Q: What is the target, and how does the starting design sit on it?

The target is the divalent-cation tolerance protein CutA from a Marinimicrobia bacterium: MTIVSYILLQSTTDSLSIAKNLSKKLVDKKLSPCVHIIHSPNTYYKWEGETISTKEYIILIKTNNLNKEKIISLLNKEHNYNNPEILSRSFTIESKDYIKWFDKELNE

The starting design is an 85-residue minibinder: NNSNASPENQPIIDVLEREIKELTVPLYARFEARNVAKKLLAAAEGDGDAVGAARYEREIATLDREINAISRMQDAKYEIIEMLQ

Computed backbone of the complex, before any changes:
């Protein structure tokens, strides 16, 4: 018996087109029923010894443990960053009707 | 002010959207080439082939620059679409 857990995957890009391409493909392939693109107008990090700020987009991908590795593979293959940020965390869905829809829109 | 789309702007928006879509072809070709180059780099590193590894690192760097140039062209077109809507 496979235990299903829900996973929020997160990646970041400075390119809206990359964020849109990834989001559309994730939904079309039924790897995620819902992907959010969140604008981050000021993202701070160290680059070549200096703290810089850039505009980024956060790609927030709702999915389950069964689709996790396929999504990570897609992100690594079709990201404009050679070594993209990919983060995961678990979550609980609190609505039974939402769970039914969520599971229906995903690959097994 | 392009906070409201107008009928006269829709033909321009349609062209820009088509151009963005056409740019995905060379973009995805470069994704594939970079993914292949990454596998070849890993193999060269595992074999101790320092000359080959250096060559693949340079190829990846070139592909990274080309990928970002294409995505920036798409992004510039999205910015224009935003202004026209």
């Amino acid at each position: 018996m496979t235990i299903v857990s829900y996973i929020l995957l997160q990646s970041t890009t400075d390119s809206l087109s990359i964020a849109k391409n990834l989001s559309k493909k994730l939904v079309d392939k039924k790897l995620s029923p819902c992907v959010h693109i969140i604008h981050s107008p000021n993202t701070y990090y160290k680059w070549e010894g200096e703290t810089i700020s850039t505009k980024e987009y956060i790609i927030l991908i709702k999915t389950n443990n069964l689709n996790k590795e396929k999504i990570i593979s897609l992100l690594n293959k079709e990201h404009n960053y050679n070594n993209p940020e990919i983060l995961s965390r678990s979550f609980t869905i609190e609505s039974k009707d939402y769970i039914k829809w969520f599971d229906k829109e995903l690959n097994e | 002010n392009n906070s409201n789309a107008s009928p006269e702007n829709q033909p321009i928006i349609d062209v820009l959207e088509r151009e963005i879509k056409e740019l995905t072809v060379p973009l995805y070709a470069r994704f594939e080439a970079r993914n292949v180059a990454k596998k070849l780099l890993a193999a060269a590193e595992g074999d101790g082939d320092a000359v080959g590894a250096a060559r693949y690192e340079r190829e990846i760097a070139t592909l990274d620059r080309e990928i970002n140039a294409i995505s920036r062209m798409q992004d510039a077109k999205y910015e224009i679409i935003e202004m026209l809507q």

A: All structures and binding effects here are computed predictions, not measurements. On binder helix 1, Phe31 rests against target Glu78 and His79, while Arg34, Asn35 and Lys38 hydrogen-bond along the target's Lys77–Asn82 stretch. On helix 2, Asp64, Ile67 and Asn68 meet target Asn80 and Asn82, and Ser71 through Tyr78 face target Asp14–Lys20. This design is the first template, and any mutant that improves on the template replaces it.

Q: What does Arg34→Ala + Ile60→Phe do to the binder?

A: Predicted binding is much weaker, and the mutant cannot be placed reliably. Alanine cannot make Arg34's hydrogen bond to the target's His79 backbone, and Ile60 only grazed target Asn82. Either swap could be responsible.

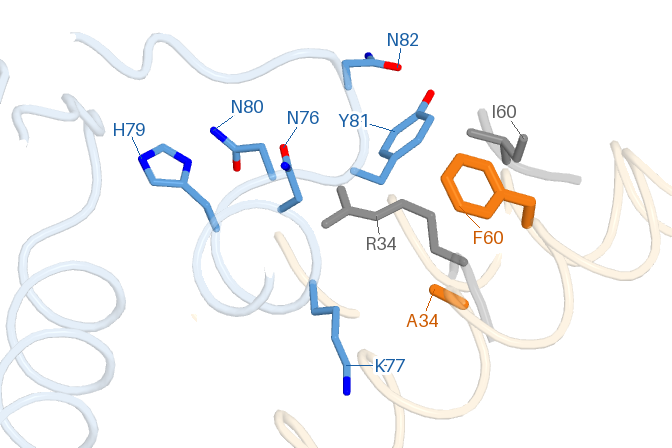
Arg34→Ala + Ile60→Phe near target His79 and Asn82, with old side chains gray, new ones orange and target residues blue. The close-ups each come from a single predicted structure, whose polar contacts are dashed; the description keeps to bonds found in a majority of the models.

Q: And Arg72→Leu, on helix 2?

A: The modelled interaction gets weaker. Uncharged leucine gives up the salt bridge to target Asp14 and finds no lasting partner. Binder Asn68 also loses its bond to the target's Asn80 backbone.

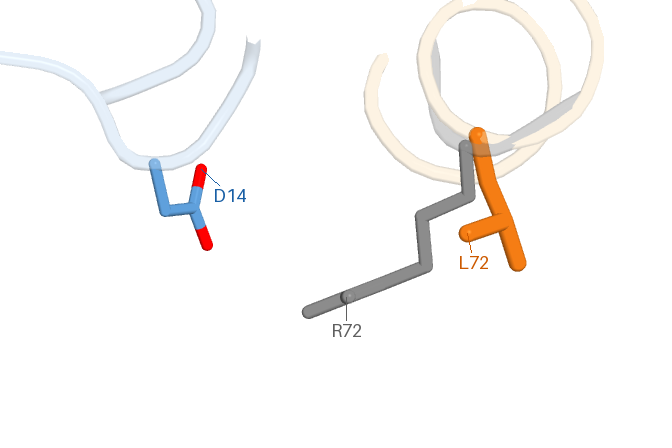
Arg72→Leu beside target Asp14.

Q: What about Tyr28→Phe, on helix 1?

A: Predicted binding is about the same, so the template stays. Tyrosine only brushed target Asn21, Lys25 and Glu78. Phenylalanine settles against Asn21 and binder Phe31 reaches target Ile18, with no net benefit.

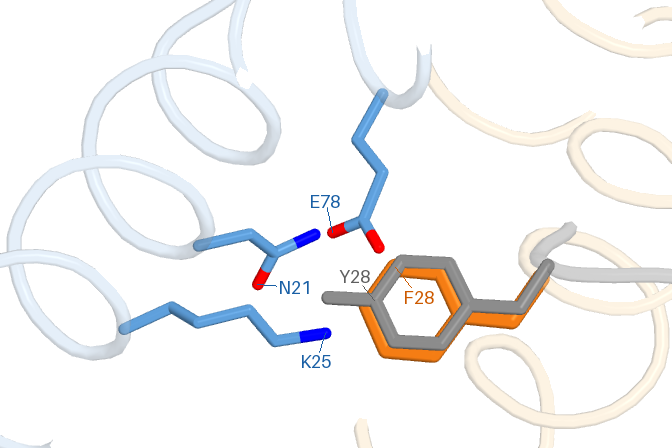
Tyr28→Phe with target Asn21, Lys25 and Glu78.

Q: How does Gln74→Ser fare?

A: It is a better predicted binder and becomes the template. Serine gives up glutamine's hydrogen bond to target Ser17 and hardly reaches it, but binder Leu27 now meets target Ile18. The shorter side chain may let the helices seat more snugly.

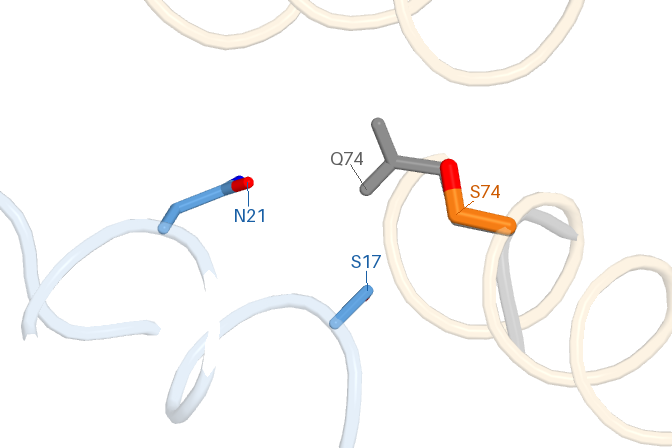
Gln74→Ser near target Ser17 and Asn21.

Q: What happens with Phe31→Tyr + Lys38→Arg?

A: Predicted binding is weaker. Tyrosine keeps contact with target Glu78 but not His79, and binder Asn35 eases off target Lys77. Arginine retains a bond to target Asn82 and adds the Asn76 backbone, while binder Glu32 and Arg34 gain polar links to Lys77. These gains apparently fall short.

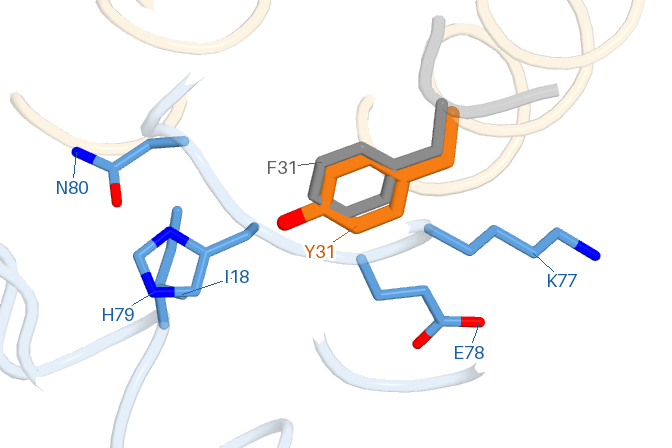
Phe31→Tyr amid target Ile18 and Lys77–Asn80.

Q: And Phe31→Ala + Ser71→Ala?

A: This is a poorer predicted binder. Ala71 keeps serine's contact with target Ile18 and its backbone bond to target Ser17, whereas Ala31 reaches only target Glu78, losing His79. The missing ring is the likelier cause, despite binder Tyr28 now meeting Glu78 and Glu32 pairing with target Lys77.

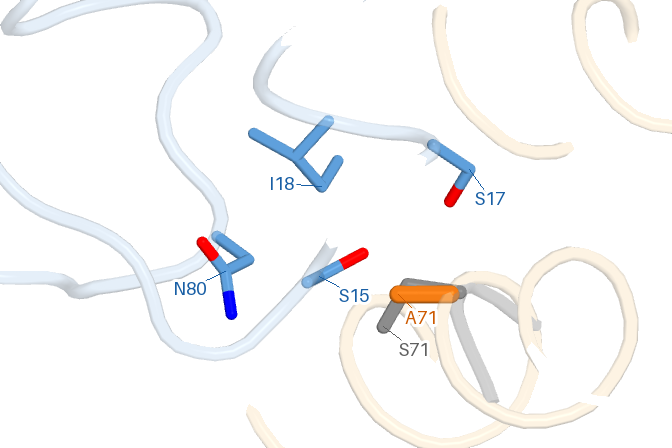
Ser71→Ala near target Ser15, Ser17, Ile18 and Asn80.

Q: What about Asn35→Phe + Ser71→Ala?

A: The modelled interaction gets stronger, and both swaps enter the template. Phe35 lies against target Lys77 as asparagine did, perhaps covering its hydrocarbon stem better, and binder Glu32 pairs with the lysine's charge. Ala71 offers target Ile18 a nonpolar methyl, though the backbone bond to Ser17 is absent here. Neither swap can be credited alone.

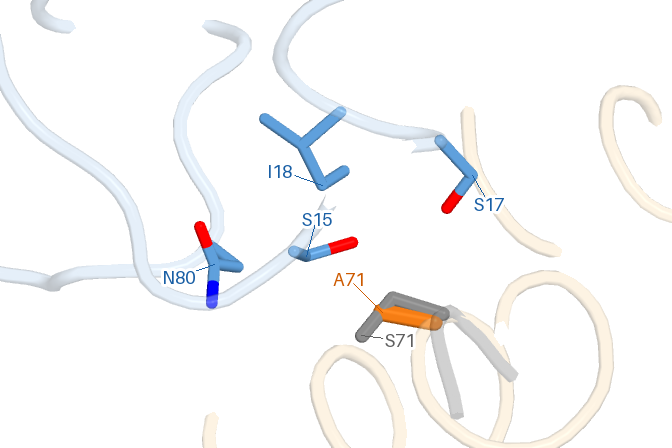
Ser71→Ala with target Ser17, Ile18 and Asn80.

Q: What does Phe31→Tyr + Ala71→Gly give?

A: Predicted binding is far weaker, with no trustworthy model of the complex. In the template, Phe31 spans target Lys77, Glu78 and His79, and Ala71 touches target Ile18. An added hydroxyl may fit poorly, while glycine removes the methyl and tends to loosen helices.

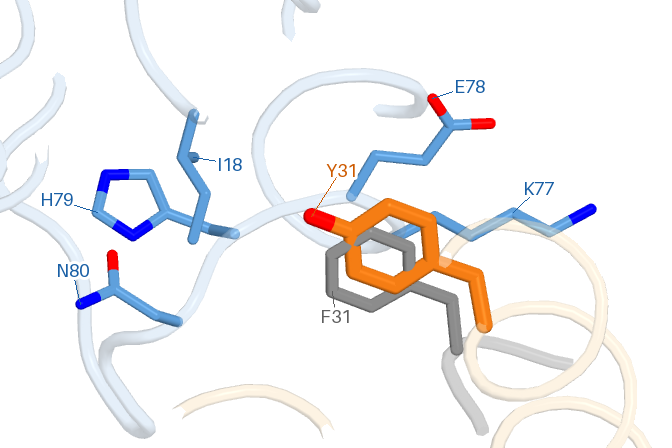
Phe31→Tyr near target Lys77, Glu78 and His79.

Q: And Phe31→Gln + Ala71→Ser?

A: The mutant is a much poorer predicted binder, and its position on the target is uncertain. Serine served at 71 in earlier templates, so suspicion falls on replacing the ring over target Lys77–His79 with a flexible amide.

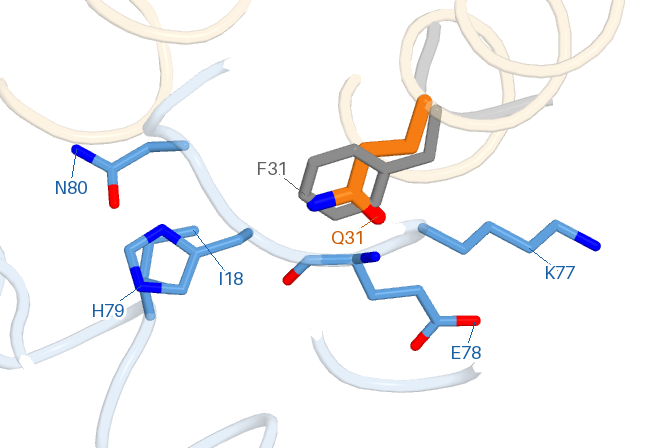
Phe31→Gln, laid onto the earlier design's pose, near target Ile18 and Lys77–Asn80.

Q: How about Val36→Glu + Asp64→Asn?

A: Predicted binding is stronger, making this the template. Asp64 simply lay against target Asn82; asparagine, which can donate hydrogen bonds as well as accept them, also bonds to it. That plausibly explains the gain. Position 36 has no lasting target contact before or after, though an indirect effect remains possible.

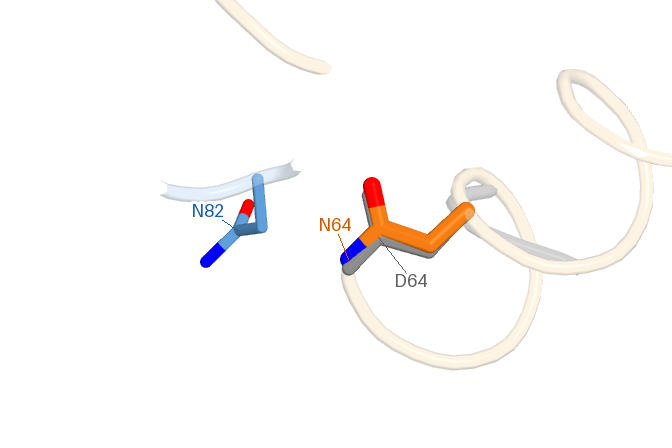
Asp64→Asn beside target Asn82.

Q: What follows from Phe31→Gln + Ile67→Gln?

A: The modelled interaction gets much weaker. Gln31 touches target Glu78 and bonds to its backbone, but abandons Lys77 and His79. Gln67 still meets target Asn80, as isoleucine did. Both swaps make a nonpolar side chain polar, and the visible loss is at 31.

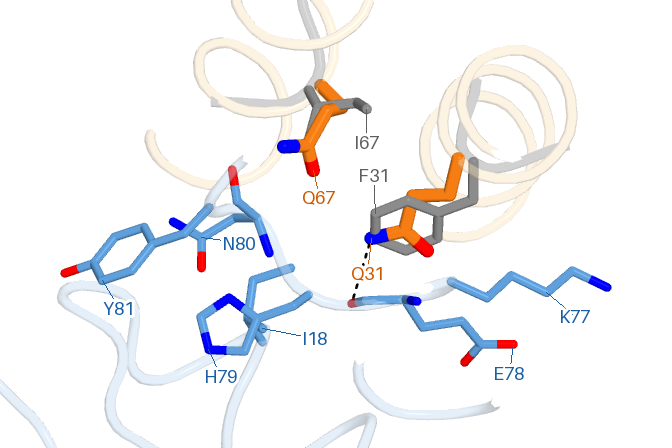
Phe31→Gln + Ile67→Gln with target Ile18 and Lys77–Tyr81.

Q: And Leu27→Val + Asp75→Glu?

A: Predicted binding is much weaker. The shorter valine no longer reaches target Ile18, and binder Ala71 loses it too, though Phe31 picks it up. Glu75 keeps the bonds to target Ser15 and the Leu16 and Ser17 backbone, but misses Ser17's side chain. Length may matter at both positions.

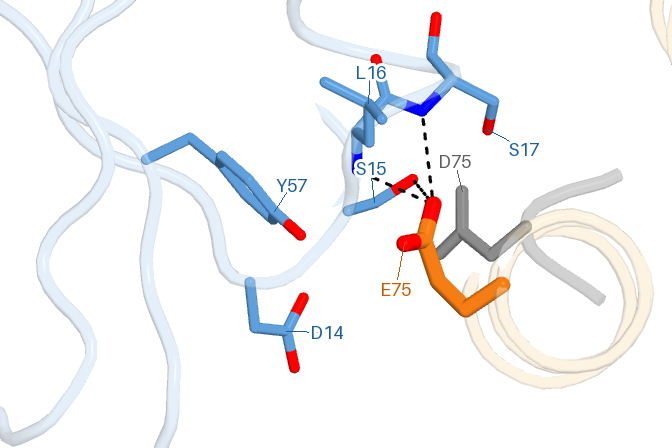
Asp75→Glu near target Asp14–Ser17 and Tyr57.

Q: What about Leu27→Asp + Arg34→Lys?

A: This is a far poorer predicted binder. Aspartate loses leucine's nonpolar contact with target Ile18. Arginine's broad tip bonded to the target backbone at Lys77 and His79, whereas lysine holds only His79. Binder Phe31 also leaves His79, and Asn64 leaves target Asn82.

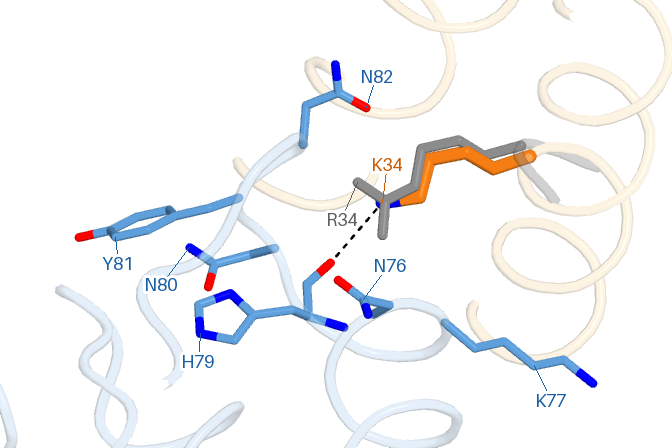
Arg34→Lys with target Asn76, Lys77 and His79–Asn82.

Q: How does Ala71→Asp + Glu79→Ala fare?

A: The modelled interaction gets far weaker. Asp71 still touches target Ile18 and bonds to Ser15, but trades away a backbone bond to Ser17 and brings negative charge close to target Asp14. Ala79 drops the salt bridge to target Lys55. Binder Leu27, Asn68 and Asp75 lose contacts too, suggesting a wider disturbance.

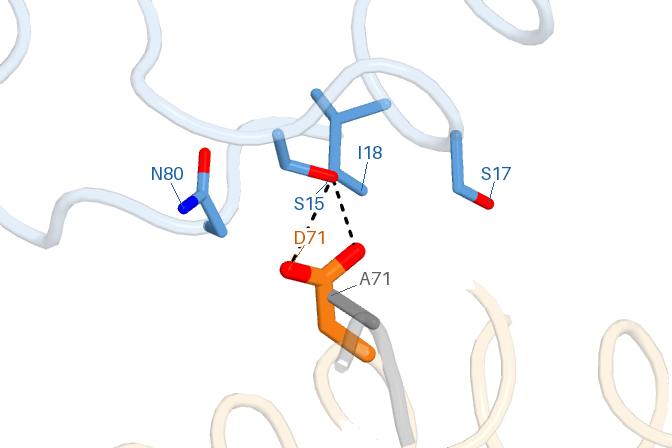
Ala71→Asp near target Ser15, Ser17, Ile18 and Asn80.

Q: What does Phe31→Arg do alone?

A: Predicted binding drops sharply. Arginine forms a salt bridge with target Glu78 and hydrogen bonds to its backbone and to Asn21. However, it leaves target Lys77 and His79 and approaches the like charge of Lys25. Polar bonds seem unable to replace the ring's fit.

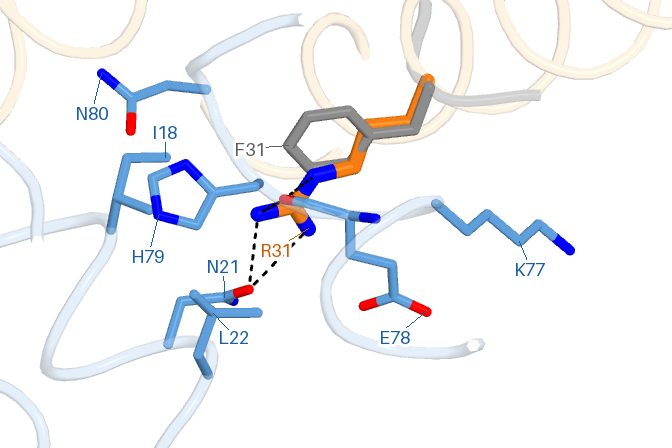
Phe31→Arg amid target Ile18, Asn21, Leu22 and Lys77–Asn80.

Q: And Tyr78→Leu + Glu79→Lys?

A: The modelled interaction is essentially unchanged, and the template stands. Leucine keeps tyrosine's contacts with target Leu16 and Ser17 but not Lys20, and the salt bridge to target Lys55 disappears. Those lost contacts appear dispensable, unless the swaps offset each other.

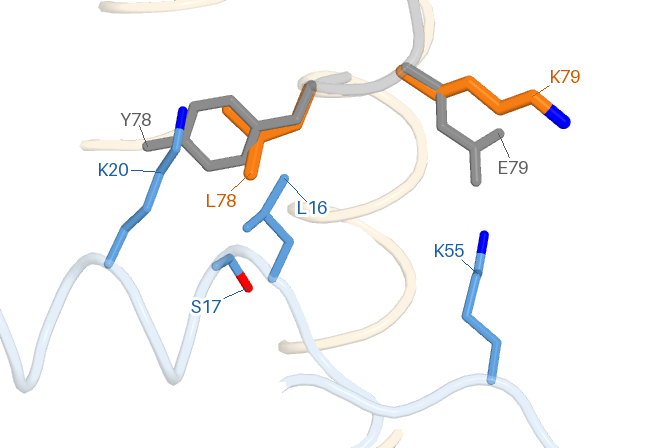
Tyr78→Leu + Glu79→Lys with target Leu16, Ser17, Lys20 and Lys55.

Q: What about Tyr28→Pro?

A: It is a poorer predicted binder. Tyrosine's own contact was marginal and proline has none, but binder Leu27 loses target Ile18 and Phe31 loses target His79. Proline probably distorts the helix carrying these neighbours.

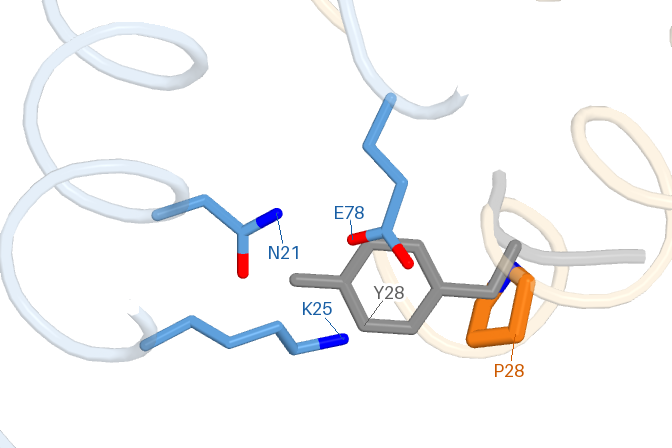
Tyr28→Pro near target Asn21, Lys25 and Glu78.

Q: And Phe31→Val?

A: Predicted binding is far weaker. Valine is nonpolar and still meets target Lys77 and Glu78, but it falls short of His79. Binder Lys38 and Asn64 also each lose a bond to target Asn82. Hydrophobicity without the ring's reach seems insufficient.

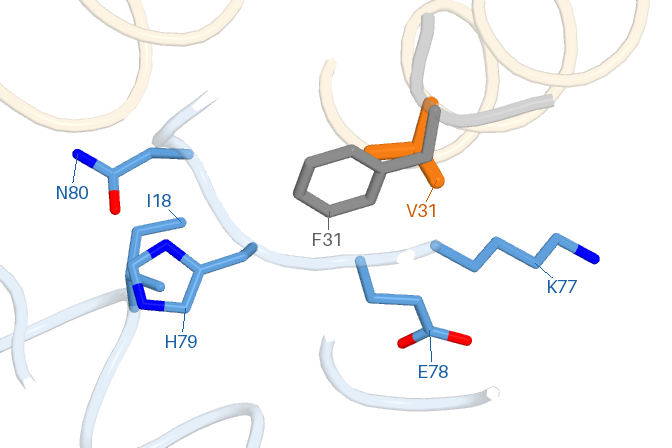
Phe31→Val with target Ile18 and Lys77–Asn80.

Q: What does Tyr28→His do?

A: Predicted binding hardly changes, so the swap is not kept. Histidine hydrogen-bonds to target Glu78, which tyrosine only skimmed. A bond at the rim may gain little over bonding to water.

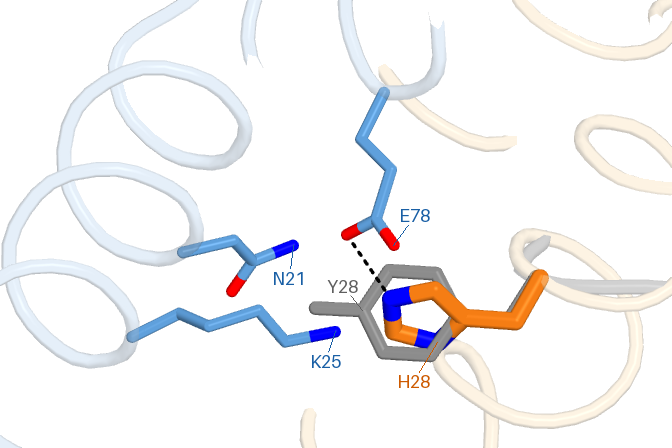
Tyr28→His beside target Asn21, Lys25 and Glu78.

Q: Which design is best overall?

A: The template carrying Asn35→Phe + Val36→Glu + Asp64→Asn + Ser71→Ala + Gln74→Ser. It is a far better predicted binder than the start, and its interface is modelled with confidence.

Its sequence is: NNSNASPENQPIIDVLEREIKELTVPLYARFEARFEAKKLLAAAEGDGDAVGAARYEREIATLNREINAIARMSDAKYEIIEMLQ

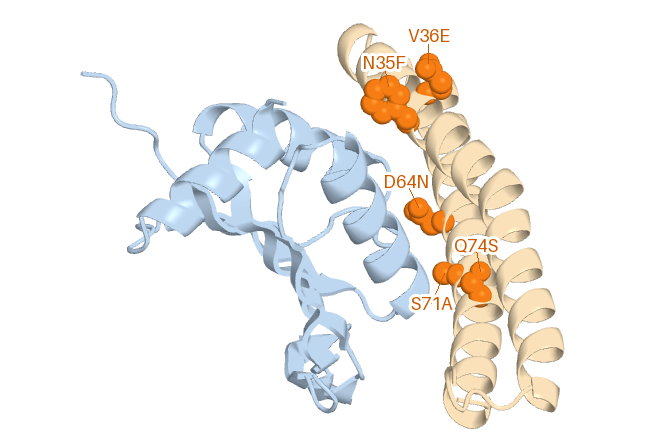
The final complex, with the target pale blue, the binder pale orange and side chains that differ from the start as orange spheres.

Q: What does this target want from a binder?

A: Most clearly, the predictions favor phenylalanine at binder position 31, spread across target Lys77–His79. Every mutant replacing it fares worse, and none with a reliable model keeps its His79 contact. Around it they favor arginine at 34 for the target backbone, and Phe35 and Glu32 at target Lys77. Lys38, Asn64 and Asn68 supply hydrogen bonds to target Asn82 and Asn80, with Ile67 alongside.

On the other side, they favor nonpolar Leu27 and small Ala71 against target Ile18, a short side chain at 74, and aspartate at 75 to grip target Ser15–Ser17. Arginine at 72 helps in the starting design by pairing with target Asp14. Apart from those at 31, 72 and 74, these preferences rest on paired swaps or on contacts alone.

Position 28 accepts the different aromatic rings tried, and binder positions 78 and 79 tolerate a joint change. The predictions argue against proline at 28, negative charge near target Asp14, shorter side chains at 27 or 34, and trading the Phe31 ring for extra polar bonds.